A minibinder for a bacterial UBC core domain-containing protein

The starting design is a 69-residue minibinder that rests its first two helices against helices and loops of the target, a bacterial UBC core domain-containing protein. All structures and outcomes described here are computed predictions, with no experimental measurement behind them.

Target sequence: MTPEVEIAIAELKQVFAEHKIDVDPEDQGGAYVVVHDLGIGERYTPSQTWVGFTINFQYPRSDVYPHFIDPDIHRFDGAGFGQGISGPINWHNRNAIQISRRSNHWNPTHDTAAIKLLKVLEWIRKQ

Starting binder sequence: DYEEKDKKNFTRAVSYQAYRQIKKKGKKLTVERVLKLALKYARYFKINFENFNEKDIEEVIKKILKKDQ

A model of the two together, with the target as the first chain:
Amino acid sequence: MTPEVEIAIAELKQVFAEHKIDVDPEDQGGAYVVVHDLGIGERYTPSQTWVGFTINFQYPRSDVYPHFIDPDIHRFDGAGFGQGISGPINWHNRNAIQISRRSNHWNPTHDTAAIKLLKVLEWIRKQ
Amino acid sequence: DYEEKDKKNFTRAVSYQAYRQIKKKGKKLTVERVLKLALKYARYFKINFENFNEKDIEEVIKKILKKDQ
Repeated sequence: MTPEVEIAIAELKQVFAEHKIDVDPEDQGGAYVVVHDLGIGERYTPSQTWVGFTINFQYPRSDVYPHFIDPDIHRFDGAGFGQGISGPINWHNRNAIQISRRSNHWNPTHDTAAIKLLKVLEWIRKQ
Repeated sequence: DYEEKDKKNFTRAVSYQAYRQIKKKGKKLTVERVLKLALKYARYFKINFENFNEKDIEEVIKKILKKDQ
């Protein structure tokens, strides 16, 4: 992993200290990351999921997206997913639903993988 | 449940972000300085701000600064 990706992993562990986190190095210096037991709200059943994502080797110059969740997740009301949620697809040997939330203006100075994950979770809860 | 973990996660995120920025700039690490910046980050990121309070952030900051000693 690049030094910047290592910093991102340390930040994720600090922020999500009460969650299990799996980290696998990516060949070019990035990482595959899974954060477990994250809440996504009452609109979904199950209301908790693992969330997976790749931090690419150009981080923090690059945004962190898409994100991936448990394919067994569905809306409690039985409605289909809206824009920005698709799948299932395969990501890093996992069957997953893809959450595509590209940042409009990624700011390498302030935006981090940990903050991005929190923003994506907030967005999912409101859908 | 998960709402409580979400509040803790966000509280830690803004607290560590403020701590790292002040440390990076070489400024004195005080609870007041780090707390002021952490509250600015909370407004900037606009994530469930009404679901946490200033005292929770202050307590996390105190723990961070104690470990730094």

Along the binder's first helix, N9, R12, A13 and Y16 cover target Q14, V15 and F16. Binder D6, K8 and R20 form salt bridges with target R125, E18 and E11, respectively. From the second helix, Y41 meets target H110, while F45 and I47 lie against target I115, L118 and K119. Each variant is made from the best design so far and compared with it, and its edits carry forward only if it ranks higher.

Changing Y to F at position 41 leaves the rank about the same. This second-helix ring loses its hydrogen bond to target H110 but still rests against that residue, so the hydroxyl appears dispensable.

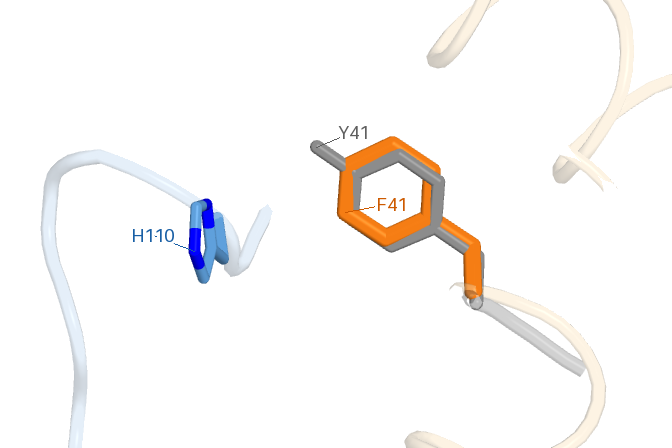
Y to F at position 41 beside target H110, with the old side chain gray, the new one orange and the target blue. Throughout, dashed lines are the polar contacts of just the one model drawn; the description keeps to bonds found in a majority of the models.

A variant combining K to Y at position 5, F to I at position 45 and I to L at position 47 ranks far lower. Binder Y5 leans on target E18 and binder I45 keeps the contact with target I115, but binder L47 loses hold of target L118 and K119. That lost packing may contribute, though the edits cannot be separated here.

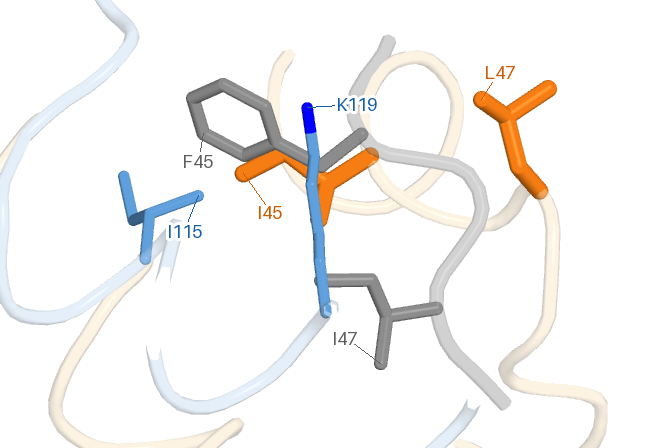
I to L at position 47 and F to I at position 45 near target I115 and K119, with the old binder overlaid on the new pose.

With A to V at position 13, the design ranks lower. Alanine touches target V15, and valine also reaches A114, I115 and L118, while binder R20 stops packing against target E11. The extra contact brings no benefit, perhaps because a beta-branched side chain fits awkwardly here and favors a helix less than alanine does.

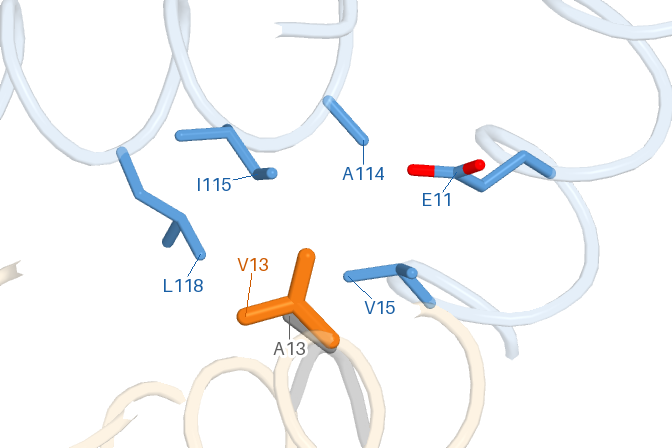
A to V at position 13 among target E11, V15, A114, I115 and L118.

On its own, K to Y at position 5 ranks far lower. The lysine only grazes target E18 and H19, whereas tyrosine packs against H19 and hydrogen bonds to it, and binder N9 loses its own bond to that histidine. This exchange may be costly, but the contacts do not clearly explain so large a drop. The edit could by itself account for the earlier combination's result.

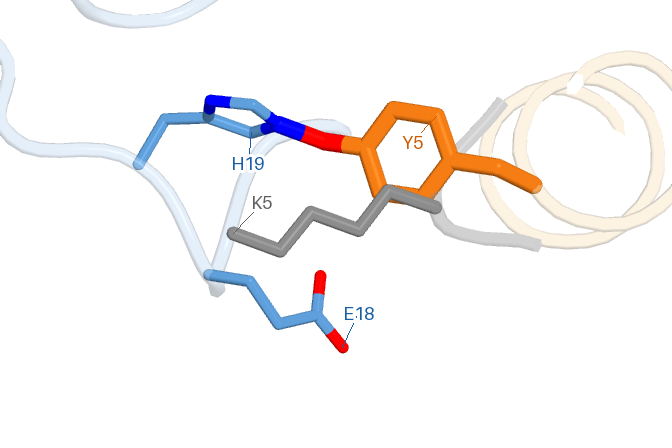
K to Y at position 5 beside target E18 and H19.

The edit N to Y at position 9 ranks higher and is carried forward. Asparagine touches target F16 and hydrogen bonds to H19. Tyrosine keeps both interactions and spreads its ring against target V15, H19 and L118, while binder F10 comes into contact with target I115 and L118. A ring with a polar tip seems well matched to this hydrophobic patch edged by a histidine.

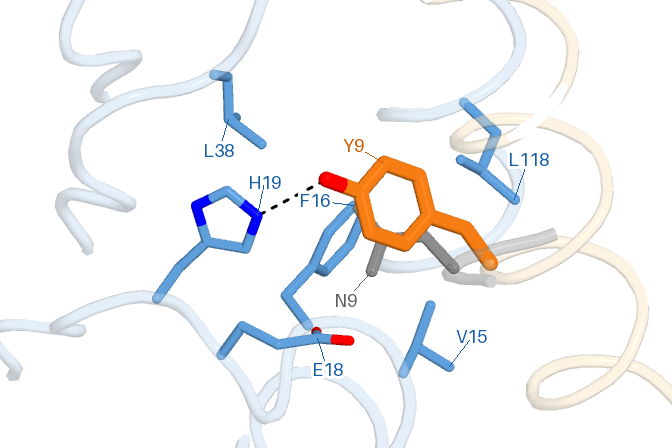
N to Y at position 9 among target V15, F16, E18, H19, L38 and L118.

Editing F to H at position 45 makes little difference to the rank, so phenylalanine stays. Both rings lie against target H110 and I115, and histidine adds a hydrogen bond to the H110 backbone. Binder F10 loses contact with target I115, which may offset the gain.

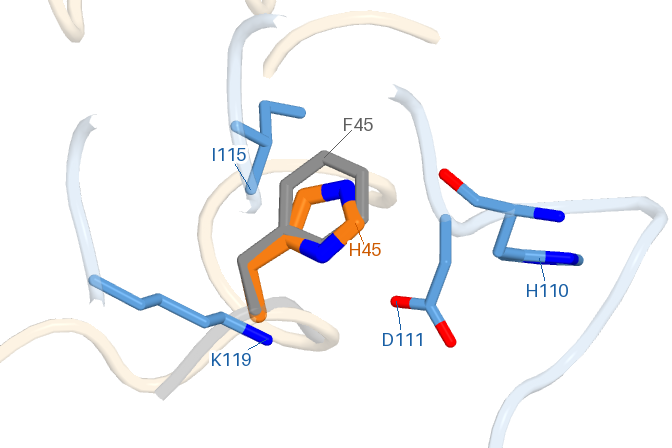
F to H at position 45 near target H110, D111, I115 and K119.

Together, S to A at position 15, Q to A at position 17 and N to E at position 48 rank lower. Position 15 has no lasting target contact either way. Binder A17 cannot make glutamine's hydrogen bond to the target H110 backbone, and binder E48 gains a backbone hydrogen bond with target E122 but brings like charges together. Either the lost bond or the repulsion could be responsible.

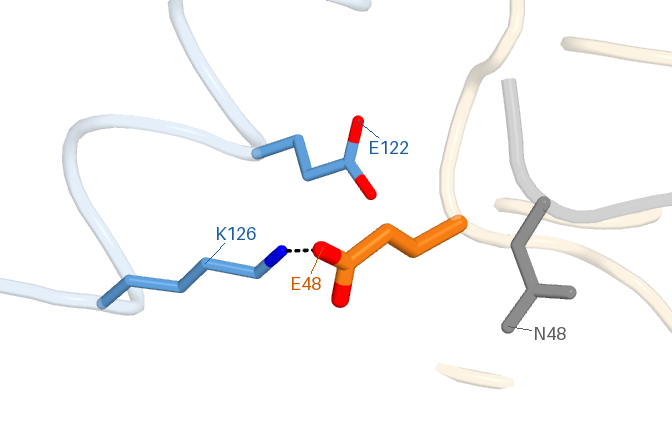
N to E at position 48 near target E122 and K126.

The variant with Y to L at position 9 ranks lower. Leucine still covers target V15, F16 and L118 but gives up the packing and hydrogen bond with H19, which binder K5 takes over. This suggests that hydrophobic contact is only part of tyrosine's value, and that reaching the histidine from position 9 matters too.

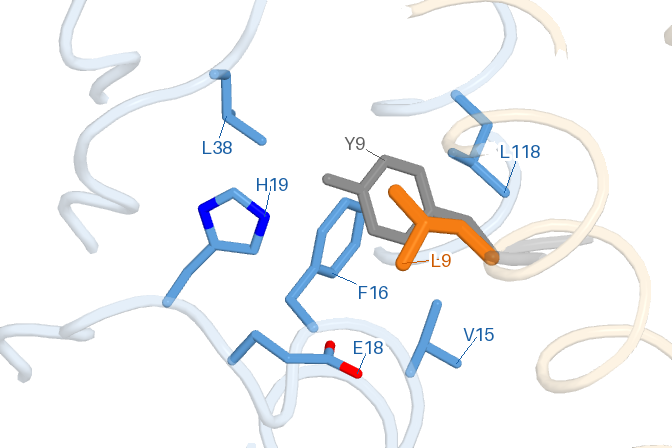
Y to L at position 9 among target V15, F16, E18, H19, L38 and L118.

Changing A to I at position 13 lowers the rank. Alanine now touches target V15 and I115, and isoleucine adds A114 and L118. Meanwhile, binder Q17 trades its bond to the target H110 backbone for one to target E11. As with valine, a larger branched side chain appears to disturb its neighbors' contacts.

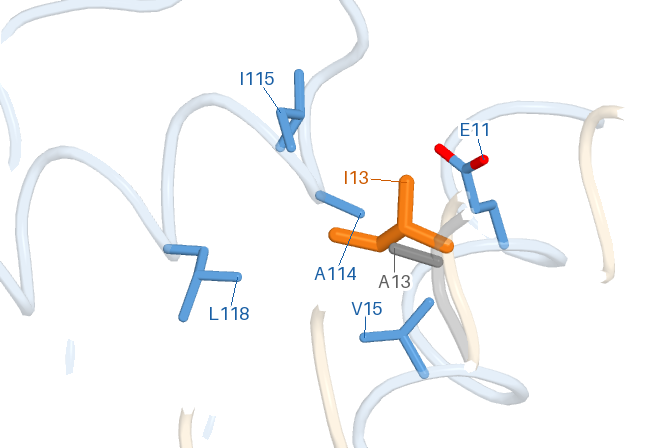
A to I at position 13 among target E11, V15, A114, I115 and L118.

After K to I at position 8, the rank is essentially unchanged, and lysine is retained. The salt bridge with target E18 gives way to a glancing contact, so this first-helix charge seems to contribute little.

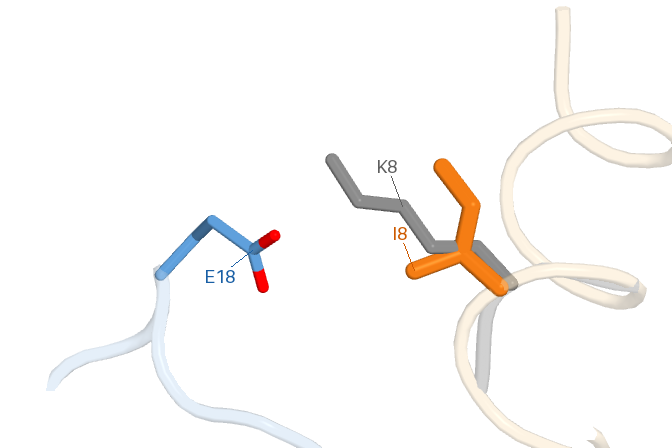
K to I at position 8 beside target E18.

Combining Y to F at position 2, F to H at position 45 and N to E at position 48 ranks higher, and all three edits enter the best design so far. Binder F2 stays against target R125 but sheds tyrosine's contacts with target G39, G41, E42 and S47. Binder H45 hydrogen bonds to the target's H110 backbone and to K119. Position 48, previously just brushing target E122, now forms a salt bridge with target K119. That pairing is a plausible benefit, but no edit can take sole credit: H45 alone is neutral, and E48 also appears in a lower-ranking variant.

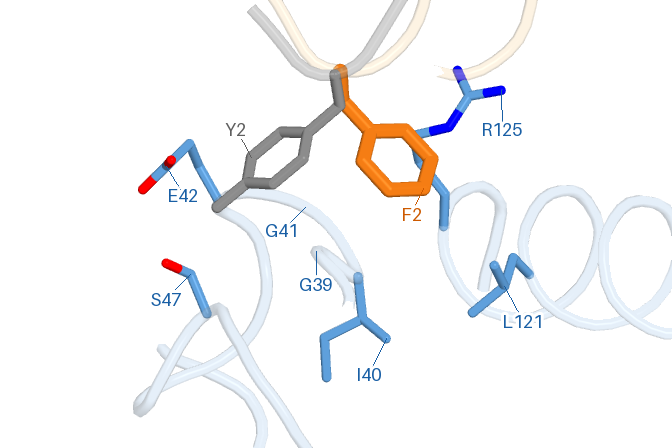
Y to F at position 2 near target G39, G41, E42, S47 and R125.

A variant carrying D to A at position 6, Q to A at position 17 and N to K at position 53 ranks lower. Removing binder D6 relieves a like-charge approach to target E122 but sacrifices the salt bridge with target R125. Position 17 again loses its bond to the target H110 backbone, while position 53, in a loop, stays off the interface. Either alanine could contribute to the decline.

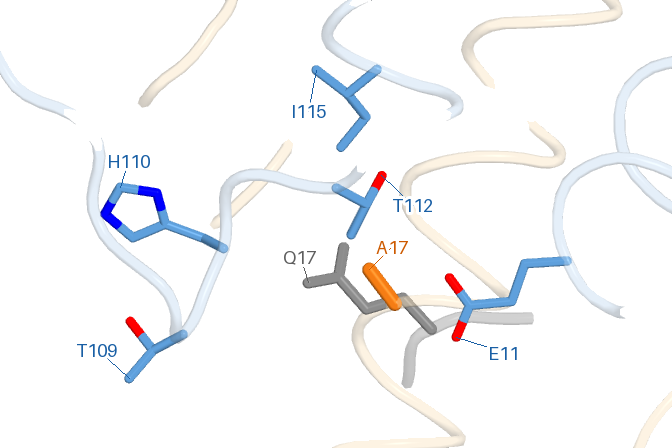
Q to A at position 17 near target E11, T109, H110, T112 and I115.

Made alone, Q to A at position 17 also ranks lower. Glutamine bonds to the target H110 backbone and rests on T112, which alanine scarcely reaches. Binder R20 also loses its hydrogen bond to target Q14, as in both combinations containing this edit. The glutamine therefore seems to help seat this end of the first helix.

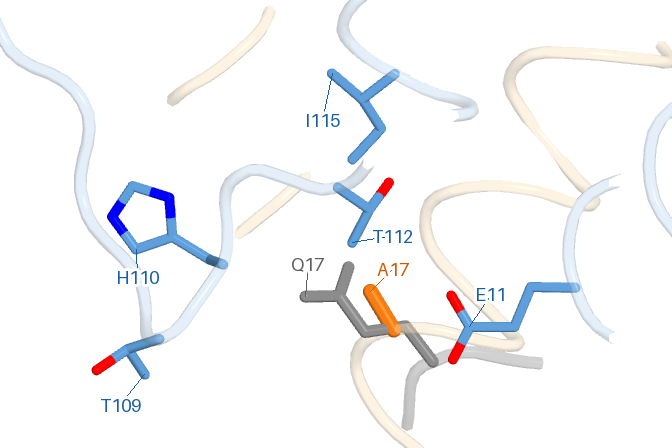
The single edit Q to A at position 17, with target E11, T109, H110, T112 and I115.

With E to G at position 50, the rank holds about level, and the edit is not kept. Neither residue at this loop position makes a persistent target contact. Binder H45 loses its contacts with target K119 at no evident cost.

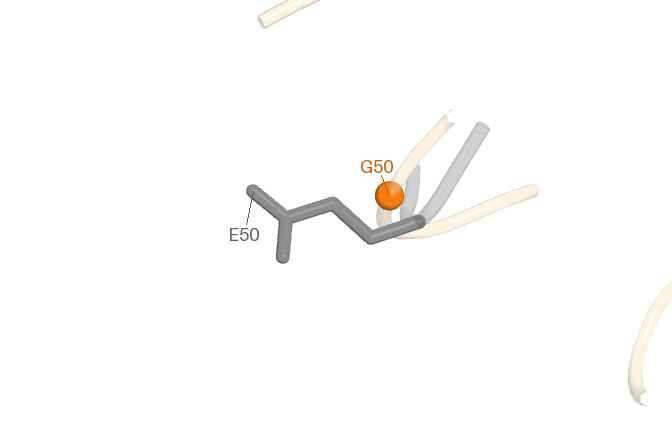
E to G at position 50, with no target residue near enough to draw.

The combination of R to Y at position 12, R to A at position 20 and Y to N at position 44 ranks far lower. Binder Y12 still touches target V15 but loses the bond to its backbone and the salt bridge with target E18. Binder A20 gives up target E11 and Q14, and binder N44 bonds to target H110 while losing N107. Removing the arginines from beside acidic residues is a likely cause, though the individual effects are unresolved.

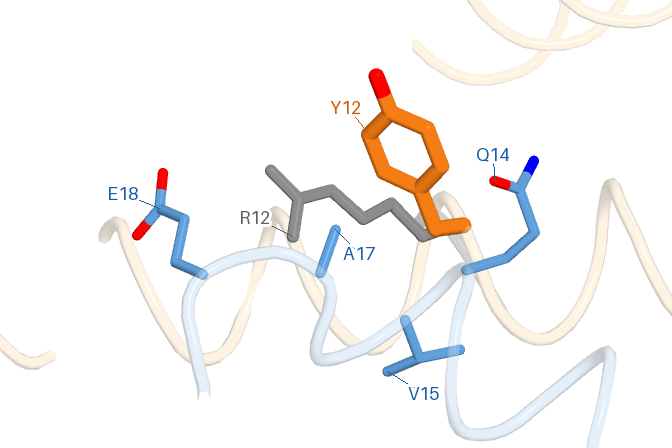
R to Y at position 12 near target Q14, V15, A17 and E18.

Changing only R to E at position 12 ranks far lower. Contact with target V15 survives, but the backbone hydrogen bond and the salt bridge with target E18 disappear, as does the bridge between binder R20 and target E11. Glutamate's side chain cannot donate that hydrogen bond, and its charge probably suits this acidic edge poorly.

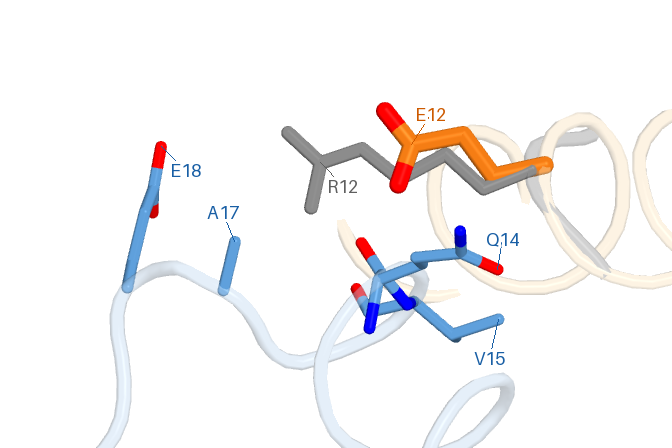
R to E at position 12 near target Q14, V15, A17 and E18.

The best design overall carries Y to F at position 2, N to Y at position 9, F to H at position 45 and N to E at position 48. It ranks far higher than the start, and its interface is predicted with confidence.

Final binder sequence: DFEEKDKKYFTRAVSYQAYRQIKKKGKKLTVERVLKLALKYARYHKIEFENFNEKDIEEVIKKILKKDQ

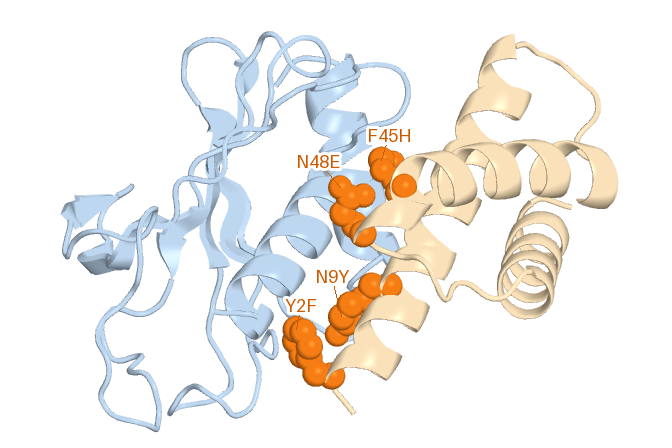
The whole final complex, with the target pale blue, the binder pale orange and the side chains that differ from the start as orange spheres.

The predictions favor a binder whose first helix pairs close packing with specific polar contacts. They prefer tyrosine at position 9, covering target V15, F16 and L118 while bonding to H19, along with arginine at 12 for the target V15 backbone and E18, a small alanine at 13, and glutamine at 17 for the target H110 backbone. Binder R20 looks worth keeping opposite target E11, although it is never edited alone. Binder F2, H45 and E48 are favored as a set, with the latter two engaging target K119. Positions 8, 41 and 50 tolerate the edits tried. For predicted binding, the things to avoid are tyrosine at 5, leucine at 9, a negative charge at 12, beta-branched bulk at 13 and trimming 17 to alanine.